The target is the initiation-control protein YabA from Lactobacillaceae.

Target sequence: MNQDPFTDFQRLATEADSLARDLNAFRQELNRVLEQNAELMIENKHLRGRLDQLSGQNKQIDKPEMLPSRRNLEKLYDSGFHICNEMYGARRENNEPCAFCTSIIYGNGDRTSSRV

Starting minibinder: SNRFKRQKKAYKKMSADDILEFVNILEEIYEEEKKETDSKDEKKIIDVMLSIISKIKTSLASGDKEFAVELLVILVKLIFLYERLFFNN

Predicted complex (target, then binder):
């Protein structure tokens, strides 16, 4: 049984260094994706405005794929976990229903906060 | 409000088995979403989420629940960002 404090500290320091490296790489990639997404959203808004001015060209928007996203949330919720913003991932006490979760999964609620 | 502080407090009350069960379900979900997307950016973010899940599992297996909770908070922040970027319908 290893109880040497210096060995335990070195192991923890090694794991912390590895995590910090992963988090830094993630942070850099995240910032890059966020900047690219913002640029694409602005360009998409501009392009869609031009398409709307060119009249009502065919807008074939089928969105049955919302079901897979809600199915994933329902899977988490049915397994006994919250999926609402306030308690996401916490175990539901005695599997009691959560109005915020069910509003998101089955109602018109969403997890995206609107602007105040 | 500092919902992540409230979430962290709730995670501290969860058992290691509860945390493990939760992240195993997330892993299954994100491995499937990775197969279904053609977006390279989406795959990269999913890979980071899966990496954090793996580190949570390793931390739990070594008995370091406190570190696992810190990682879980980070994972949930990333999940919320990922959903805003790719699934805000």
């Amino acid at each position: 049984m290893n109880q040497d404090p210096f060995t335990d500290f070195q192991r923890l320091a090694t794991e912390a260094d590895s995590l910090a490296r992963d988090l830094n790489a993630f942070r850099q990639e995240l910032n890059r994706v966020l900047e690219q997404n913002a640029e694409l959203m602005i360009e998409n808004k501009h392009l869609r405005g031009r398409l709307d001015q060119l009249s009502g060209q065919n807008k074939q928007i089928d969105k049955p794929e919302m079901l897979p996203s809600r199915r994933n949330l329902e899977k988490l919720y049915d397994s006994g976990f919250h999926i609402c913003n306030e308690m996401y991932g916490a175990r539901r006490e005695n599997n009691e229903p959560c109005a915020f979760c069910t509003s998101i999964i089955y109602g018109n609620g969403d997890r995206t906060s609107s602007r105040v | 409000s500092n919902r992540f502080k409230r979430q962290k407090k709730a995670y501290k009350k969860m058992s290691a088995d509860d945390i493990l069960e939760f992240v195993n379900i997330l892993e299954e979900i994100y491995e499937e979403e990775k197969k279904e997307t053609d977006s390279k950016d989406e795959k990269k973010i999913i890979d980071v989420m899966l990496s954090i899940i793996s580190k949570i599992k390793t931390s739990l297996a070594s008995g370091d629940k406190e570190f696992a909770v810190e990682l879980l908070v980070i994972l949930v922040k990333l999940i919320f960002l990922y959903e805003r970027l790719f699934f805000n319908n």

All structures here are computer models, and every effect on binding is predicted from them rather than measured.

## Mutant 1: K55Q

Binder Lys55, in helix 3, has no persistent contact with the target. K55Q comes out at parity in predicted affinity. The pose shifts, but the glutamine finds no partner either, which probably explains the tie. The starting sequence remains the working design.

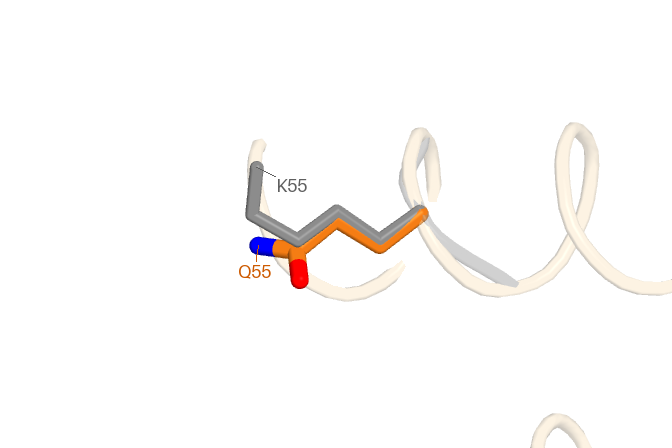
K55Q with the old binder overlaid on the new pose, old side chain gray and new orange; target residues, blue in other close-ups, are too distant to appear. Dashes in these pictures mark polar contacts in a single prediction; a bond that most other predictions lack is treated as absent in the text.

## Mutant 2: I45S

Binder Ile45, also in helix 3, likewise lacks a steady partner. With I45S in place, the target is predicted to be engaged better, and this becomes the working design.

Ser45 only grazes target Met41, Ile42 and Lys45. However, the binder repositions, bringing its Asp41 against target Lys45 and its Val48 against target Ala38 and Met41, while its Ile79 eases off target Tyr88. The smaller side chain may let helix 3 settle against the target helix.

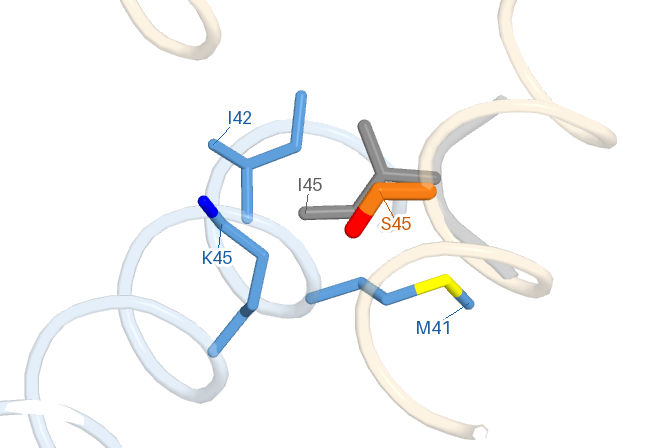
I45S, overlaid on the new pose, with target Met41, Ile42 and Lys45.

## Mutant 3: Y11H

Binder Tyr11, in helix 1, hydrogen-bonds to the backbone of target Tyr88 and rests against Tyr88 and Gly89. The Y11H mutant's modelled grip is looser than before, so tyrosine stays.

Histidine keeps the hydrogen bond but lies against target Ala90 instead, and binder Leu81 and Tyr82 lose contacts farther away. The larger tyrosine ring probably fits this target loop better.

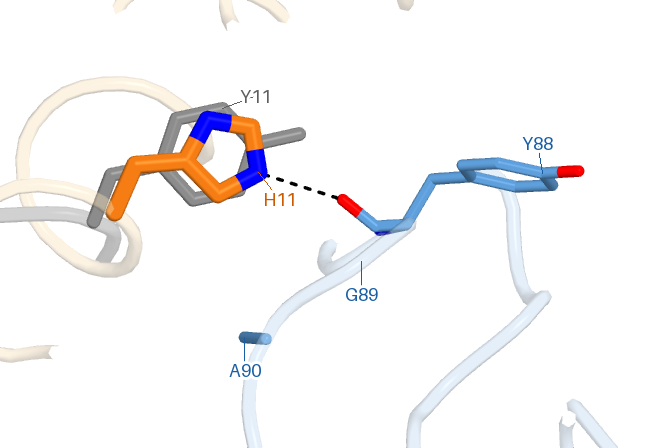
Y11H beside target Tyr88, Gly89 and Ala90.

## Mutant 4: R84S

Arg84, in the binder's tail, leans on and hydrogen-bonds to target His46, close to the like charge of target Arg50. According to the prediction, R84S binds about as well as the working design, and it is not kept.

Serine has no lasting contact, and binder Leu81 and Tyr82 lose contacts too. Relief of charge repulsion and a new salt bridge from binder Glu33 to target Arg115 may compensate.

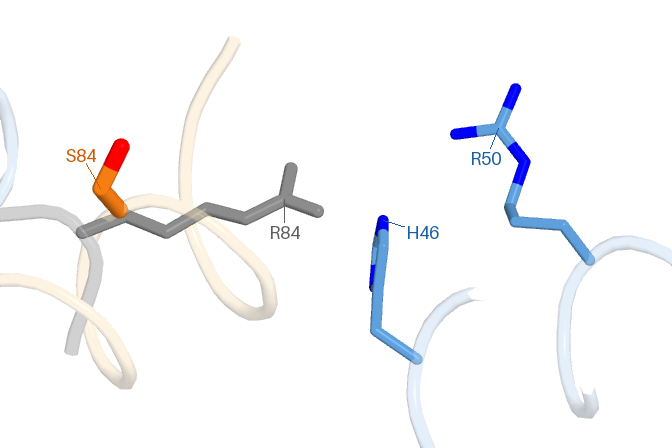
R84S with target His46 and Arg50.

## Mutant 5: F80M

Binder Phe80, in helix 4, sits against target Tyr88. F80M brings a loss in predicted affinity and is dropped.

Methionine reaches both Tyr88 and Asn85 of the target, but the pose changes. The binder picks up target Leu19, Leu23 and Leu30 while giving up the helix 3 contacts gained with I45S. The rigid ring may help hold the more favorable orientation.

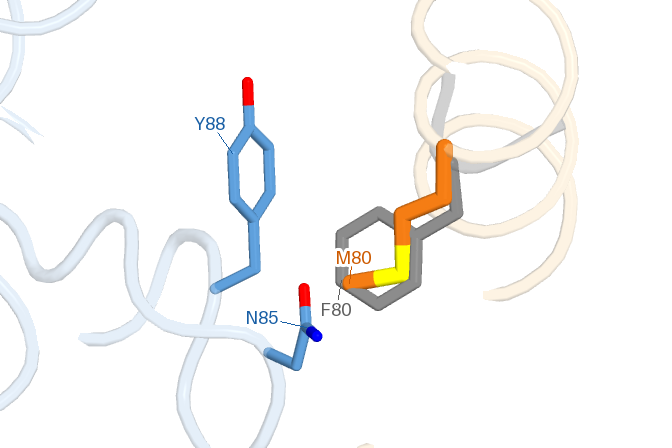
F80M, overlaid on the new pose, with target Asn85 and Tyr88.

## Mutant 6: L81F

Binder Leu81, in helix 4, nestles against target Glu39, Ile42 and Glu43, and its backbone hydrogen-bonds to target His46. With L81F in place, predicted engagement matches that of the working design, so leucine stays.

In a shifted pose, the ring lies on target Met41 and Ile42, while binder Val48 and Leu78 lose some packing. The extra bulk seems to be accommodated without benefit.

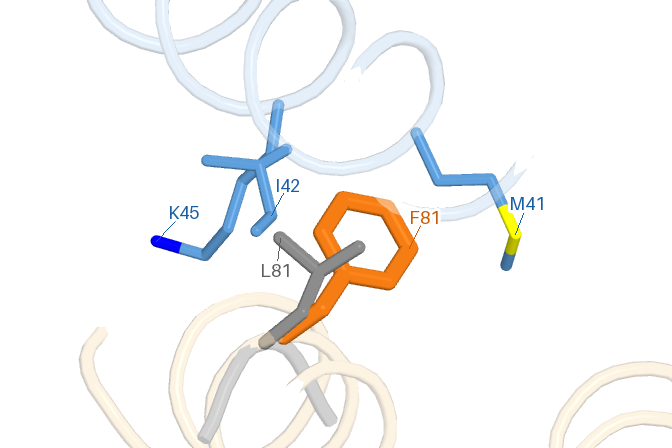
L81F, overlaid on the new pose, with target Met41, Ile42 and Lys45.

## Mutant 7: R6S

Binder Arg6, in helix 1, forms a salt bridge with target Glu86. The R6S mutant's computed grip is no tighter or looser than before, and arginine is retained. Serine hydrogen-bonds to both the side chain and backbone of that glutamate, plausibly making up for the lost charge pair.

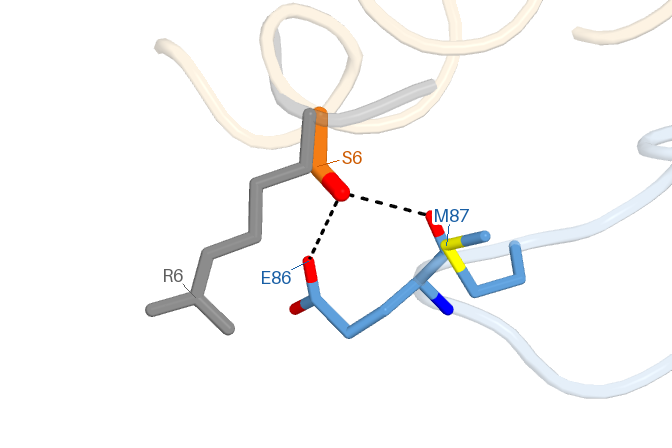
R6S beside target Glu86 and Met87.

## Mutant 8: I25V

Binder Ile25, in helix 2, touches target Lys75, Leu76 and Phe81. The prediction has I25V binding much like the working design, which stays unchanged. Valine keeps target Lys75 and Leu76 and trades Phe81 for Ser79, so a smaller branched hydrophobe appears sufficient.

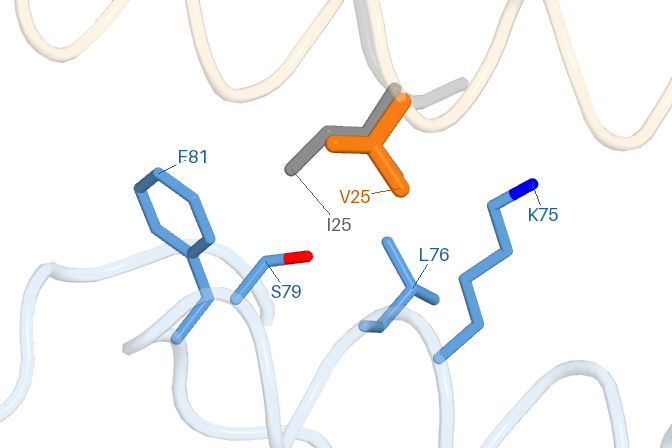
I25V among target Lys75, Leu76, Ser79 and Phe81.

## Mutant 9: E70L

Binder Glu70, in helix 4, hydrogen-bonds to target Gln28. E70L gives a large loss in predicted affinity and is discarded.

Leucine's side chain cannot make that bond and finds no steady contact. The binder shifts, and its Asp41 and Val48 lose their packing against the target helix. The polar contact may have been helping to set the pose.

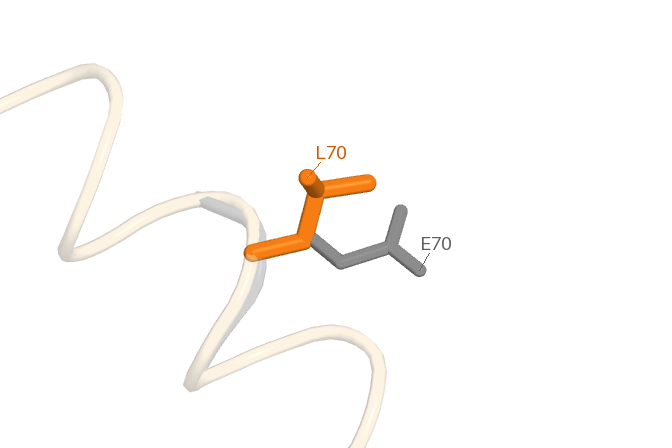
E70L, overlaid on the new pose, with no target residue near enough to draw.

## Mutant 10: I79Y

Binder Ile79, in helix 4, only brushes target Tyr88. With I79Y in place, the target is expected to be engaged about equally well, and the replacement is not adopted.

The new ring packs properly against target Tyr88, but the pose moves and binder Asp41 and Val48 lose contacts. These effects may cancel.

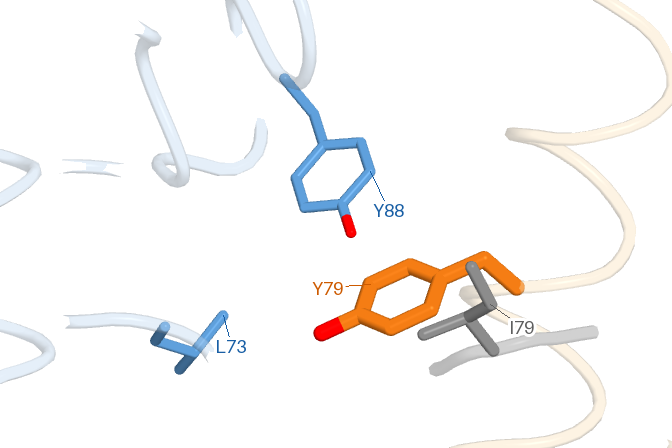
I79Y with target Leu73 and Tyr88.

## Mutant 11: A10N

Binder Ala10, in helix 1, lightly touches target Met87 and Ala90. The A10N mutant's predicted grip is looser, so alanine stays.

Asparagine merely skims target Glu86 and Met87, and the pose shifts. A larger polar group may fit poorly here. Binder Leu81 and Tyr82 also lose contacts, but R84S tolerates the same losses, so the cause is unclear.

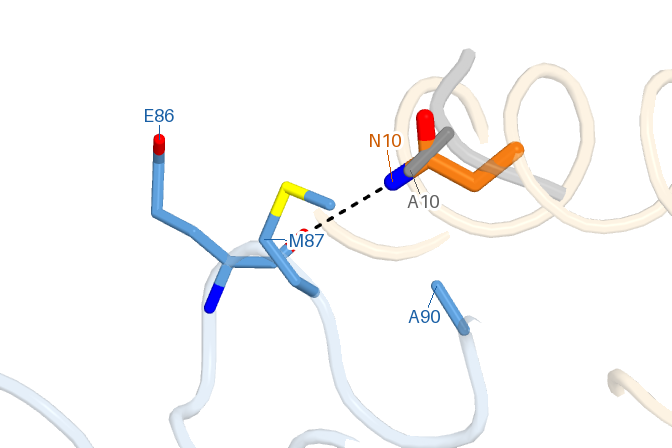
A10N near target Glu86, Met87 and Ala90.

## Mutant 12: Q7R and E83F

Binder Gln7, in helix 1, hydrogen-bonds to the backbone of target Asn85, while binder Glu83, in the tail, scarcely reaches target Ser69. According to the prediction, Q7R with E83F binds better than the working design, and both are carried forward.

Arg7 keeps the hydrogen bond and adds packing against target Glu86 and Met87. Phe83 covers target Met66, Leu67 and Pro68, a nonpolar stretch that should suit a ring better than a carboxylate. Helix 1 gains further packing, though binder Phe86 leaves target Cys84 and Asn85. Either replacement, or both, could account for the gain.

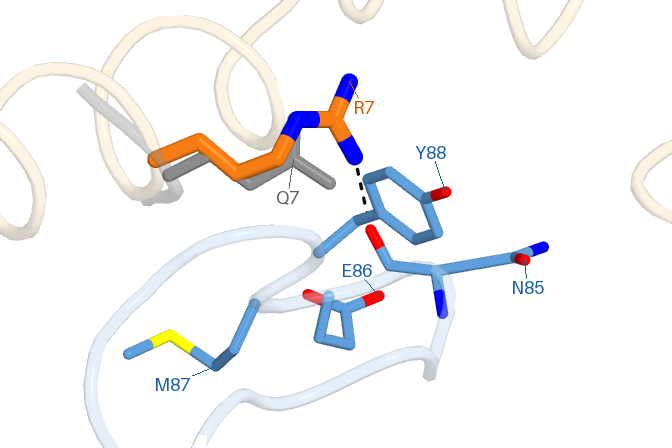
Q7R alongside target Asn85, Glu86, Met87 and Tyr88.

## Mutant 13: E21Q

Binder Glu21, in helix 2, rests on target Phe81 and forms a salt bridge with target Arg91. E21Q leaves predicted affinity about level and is not kept. Glutamine preserves the packing and hydrogen-bonds to the same arginine, suggesting that the charge is dispensable.

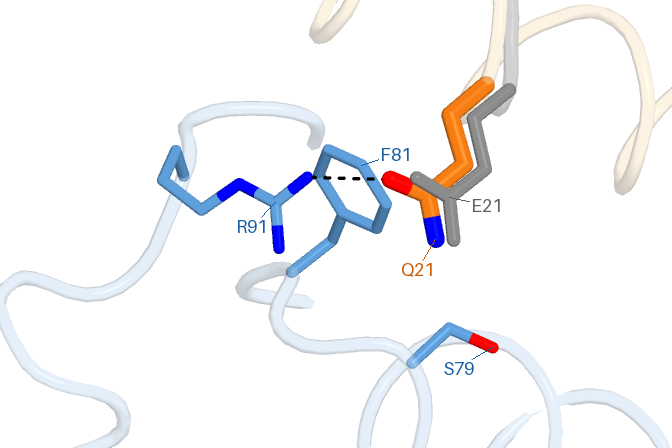
E21Q with target Ser79, Phe81 and Arg91.

## Mutant 14: F67Q

Binder Phe67, in helix 4, lies against target Arg27 and Asn31. With F67Q in place, modelled engagement improves, making this the working design.

Glutamine still packs against target Arg27 and now hydrogen-bonds to Asn31, although binder Lys44 loses touch with target Met41. An amide probably suits this polar patch better than a phenyl ring does.

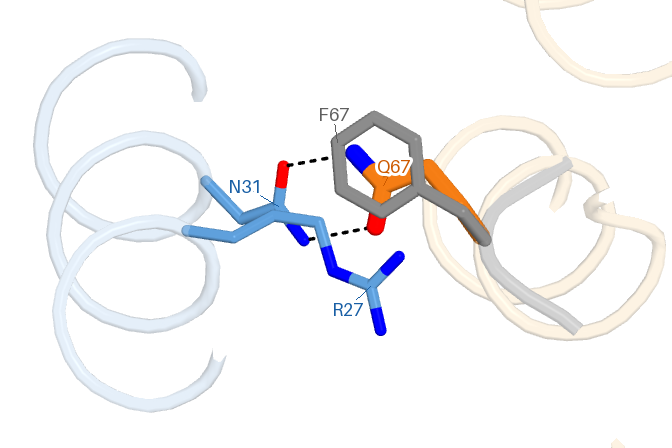
F67Q facing target Arg27 and Asn31.

## Mutant 15: L71S and F83I

Binder Leu71, in helix 4, makes glancing contact with target Asn31 and Leu34, and binder Phe83 covers target Met66, Leu67 and Pro68. With L71S and F83I together, the computed grip is far looser, and neither is kept.

Neither new side chain holds on to the target. The pose shifts, breaking salt bridges from binder Asp41 and Asp64 to target Arg48 and Arg27, respectively. Losing the ring may matter, as may placing serine within the helix, but their effects cannot be separated.

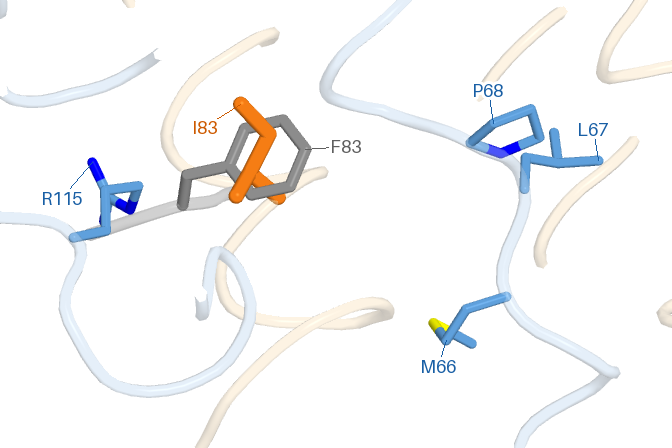
F83I with target Met66, Leu67, Pro68 and Arg115.

## Mutant 16: R7F

Binder Arg7 hydrogen-bonds to the backbone of target Asn85 and lies along Glu86 and Met87. R7F is predicted to bind about as well as the working design, so arginine stays.

Phenylalanine gives up the hydrogen bond but spreads across target Asn85 through Tyr88. Broader packing apparently substitutes for the polar contact.

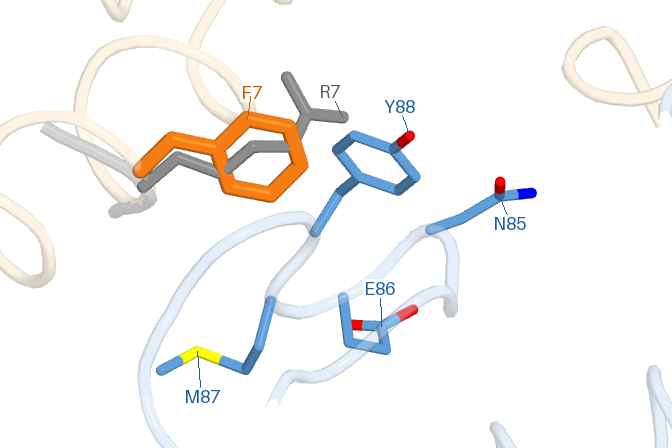
R7F alongside target Asn85, Glu86, Met87 and Tyr88.

## The resulting design

The best design is mutant 14, carrying Q7R, I45S, F67Q and E83F. Its predicted binding is far better than that of the starting design, and its interface is modelled with confidence.

Final sequence: SNRFKRRKKAYKKMSADDILEFVNILEEIYEEEKKETDSKDEKKSIDVMLSIISKIKTSLASGDKEQAVELLVILVKLIFLYFRLFFNN

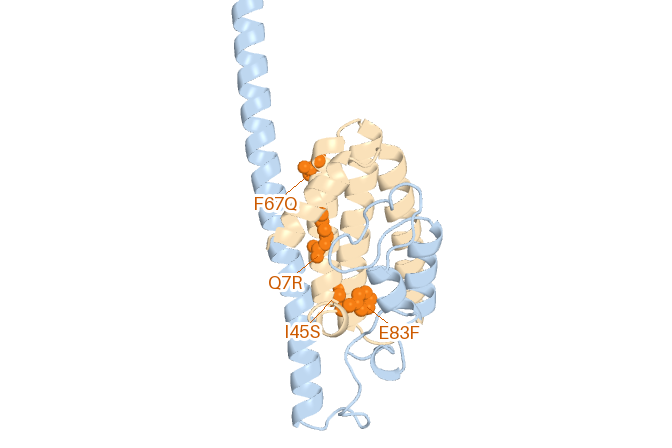
The final complex, target pale blue and binder pale orange, with side chains that differ from the start as orange spheres.

## What YabA wants from a binder

The predictions favor hydrophobic cover for target Leu76, Phe81, Tyr88 and Gly89, supplied by binder residues including Tyr11, Phe22, Ile25 and Phe80. Tyrosine does better than histidine at position 11, and phenylalanine better than methionine at 80. Nearby binder positions are more forgiving: 6 and 21 can trade salt bridges for hydrogen bonds, 7 accepts arginine or phenylalanine, and 25 accepts valine.

Along the target helix, the models favor nonpolar binder residues at 48, 78, 81 and 82 against target Ala38, Met41 and Ile42, with a small serine at binder position 45. Near target Arg27, Gln28 and Asn31, they prefer hydrogen-bonding side chains at binder positions 67 and 70, although Glu70 is not among the final model's steady contacts. A ring at binder position 83 looks useful over target Met66 through Pro68, but it is only tested in paired replacements.

The predictions argue against asparagine at binder position 10, leucine at 70, and L71S combined with F83I. They also favor judging a replacement across the whole interface, since added local packing can come with a shifted pose and lost contacts on another helix.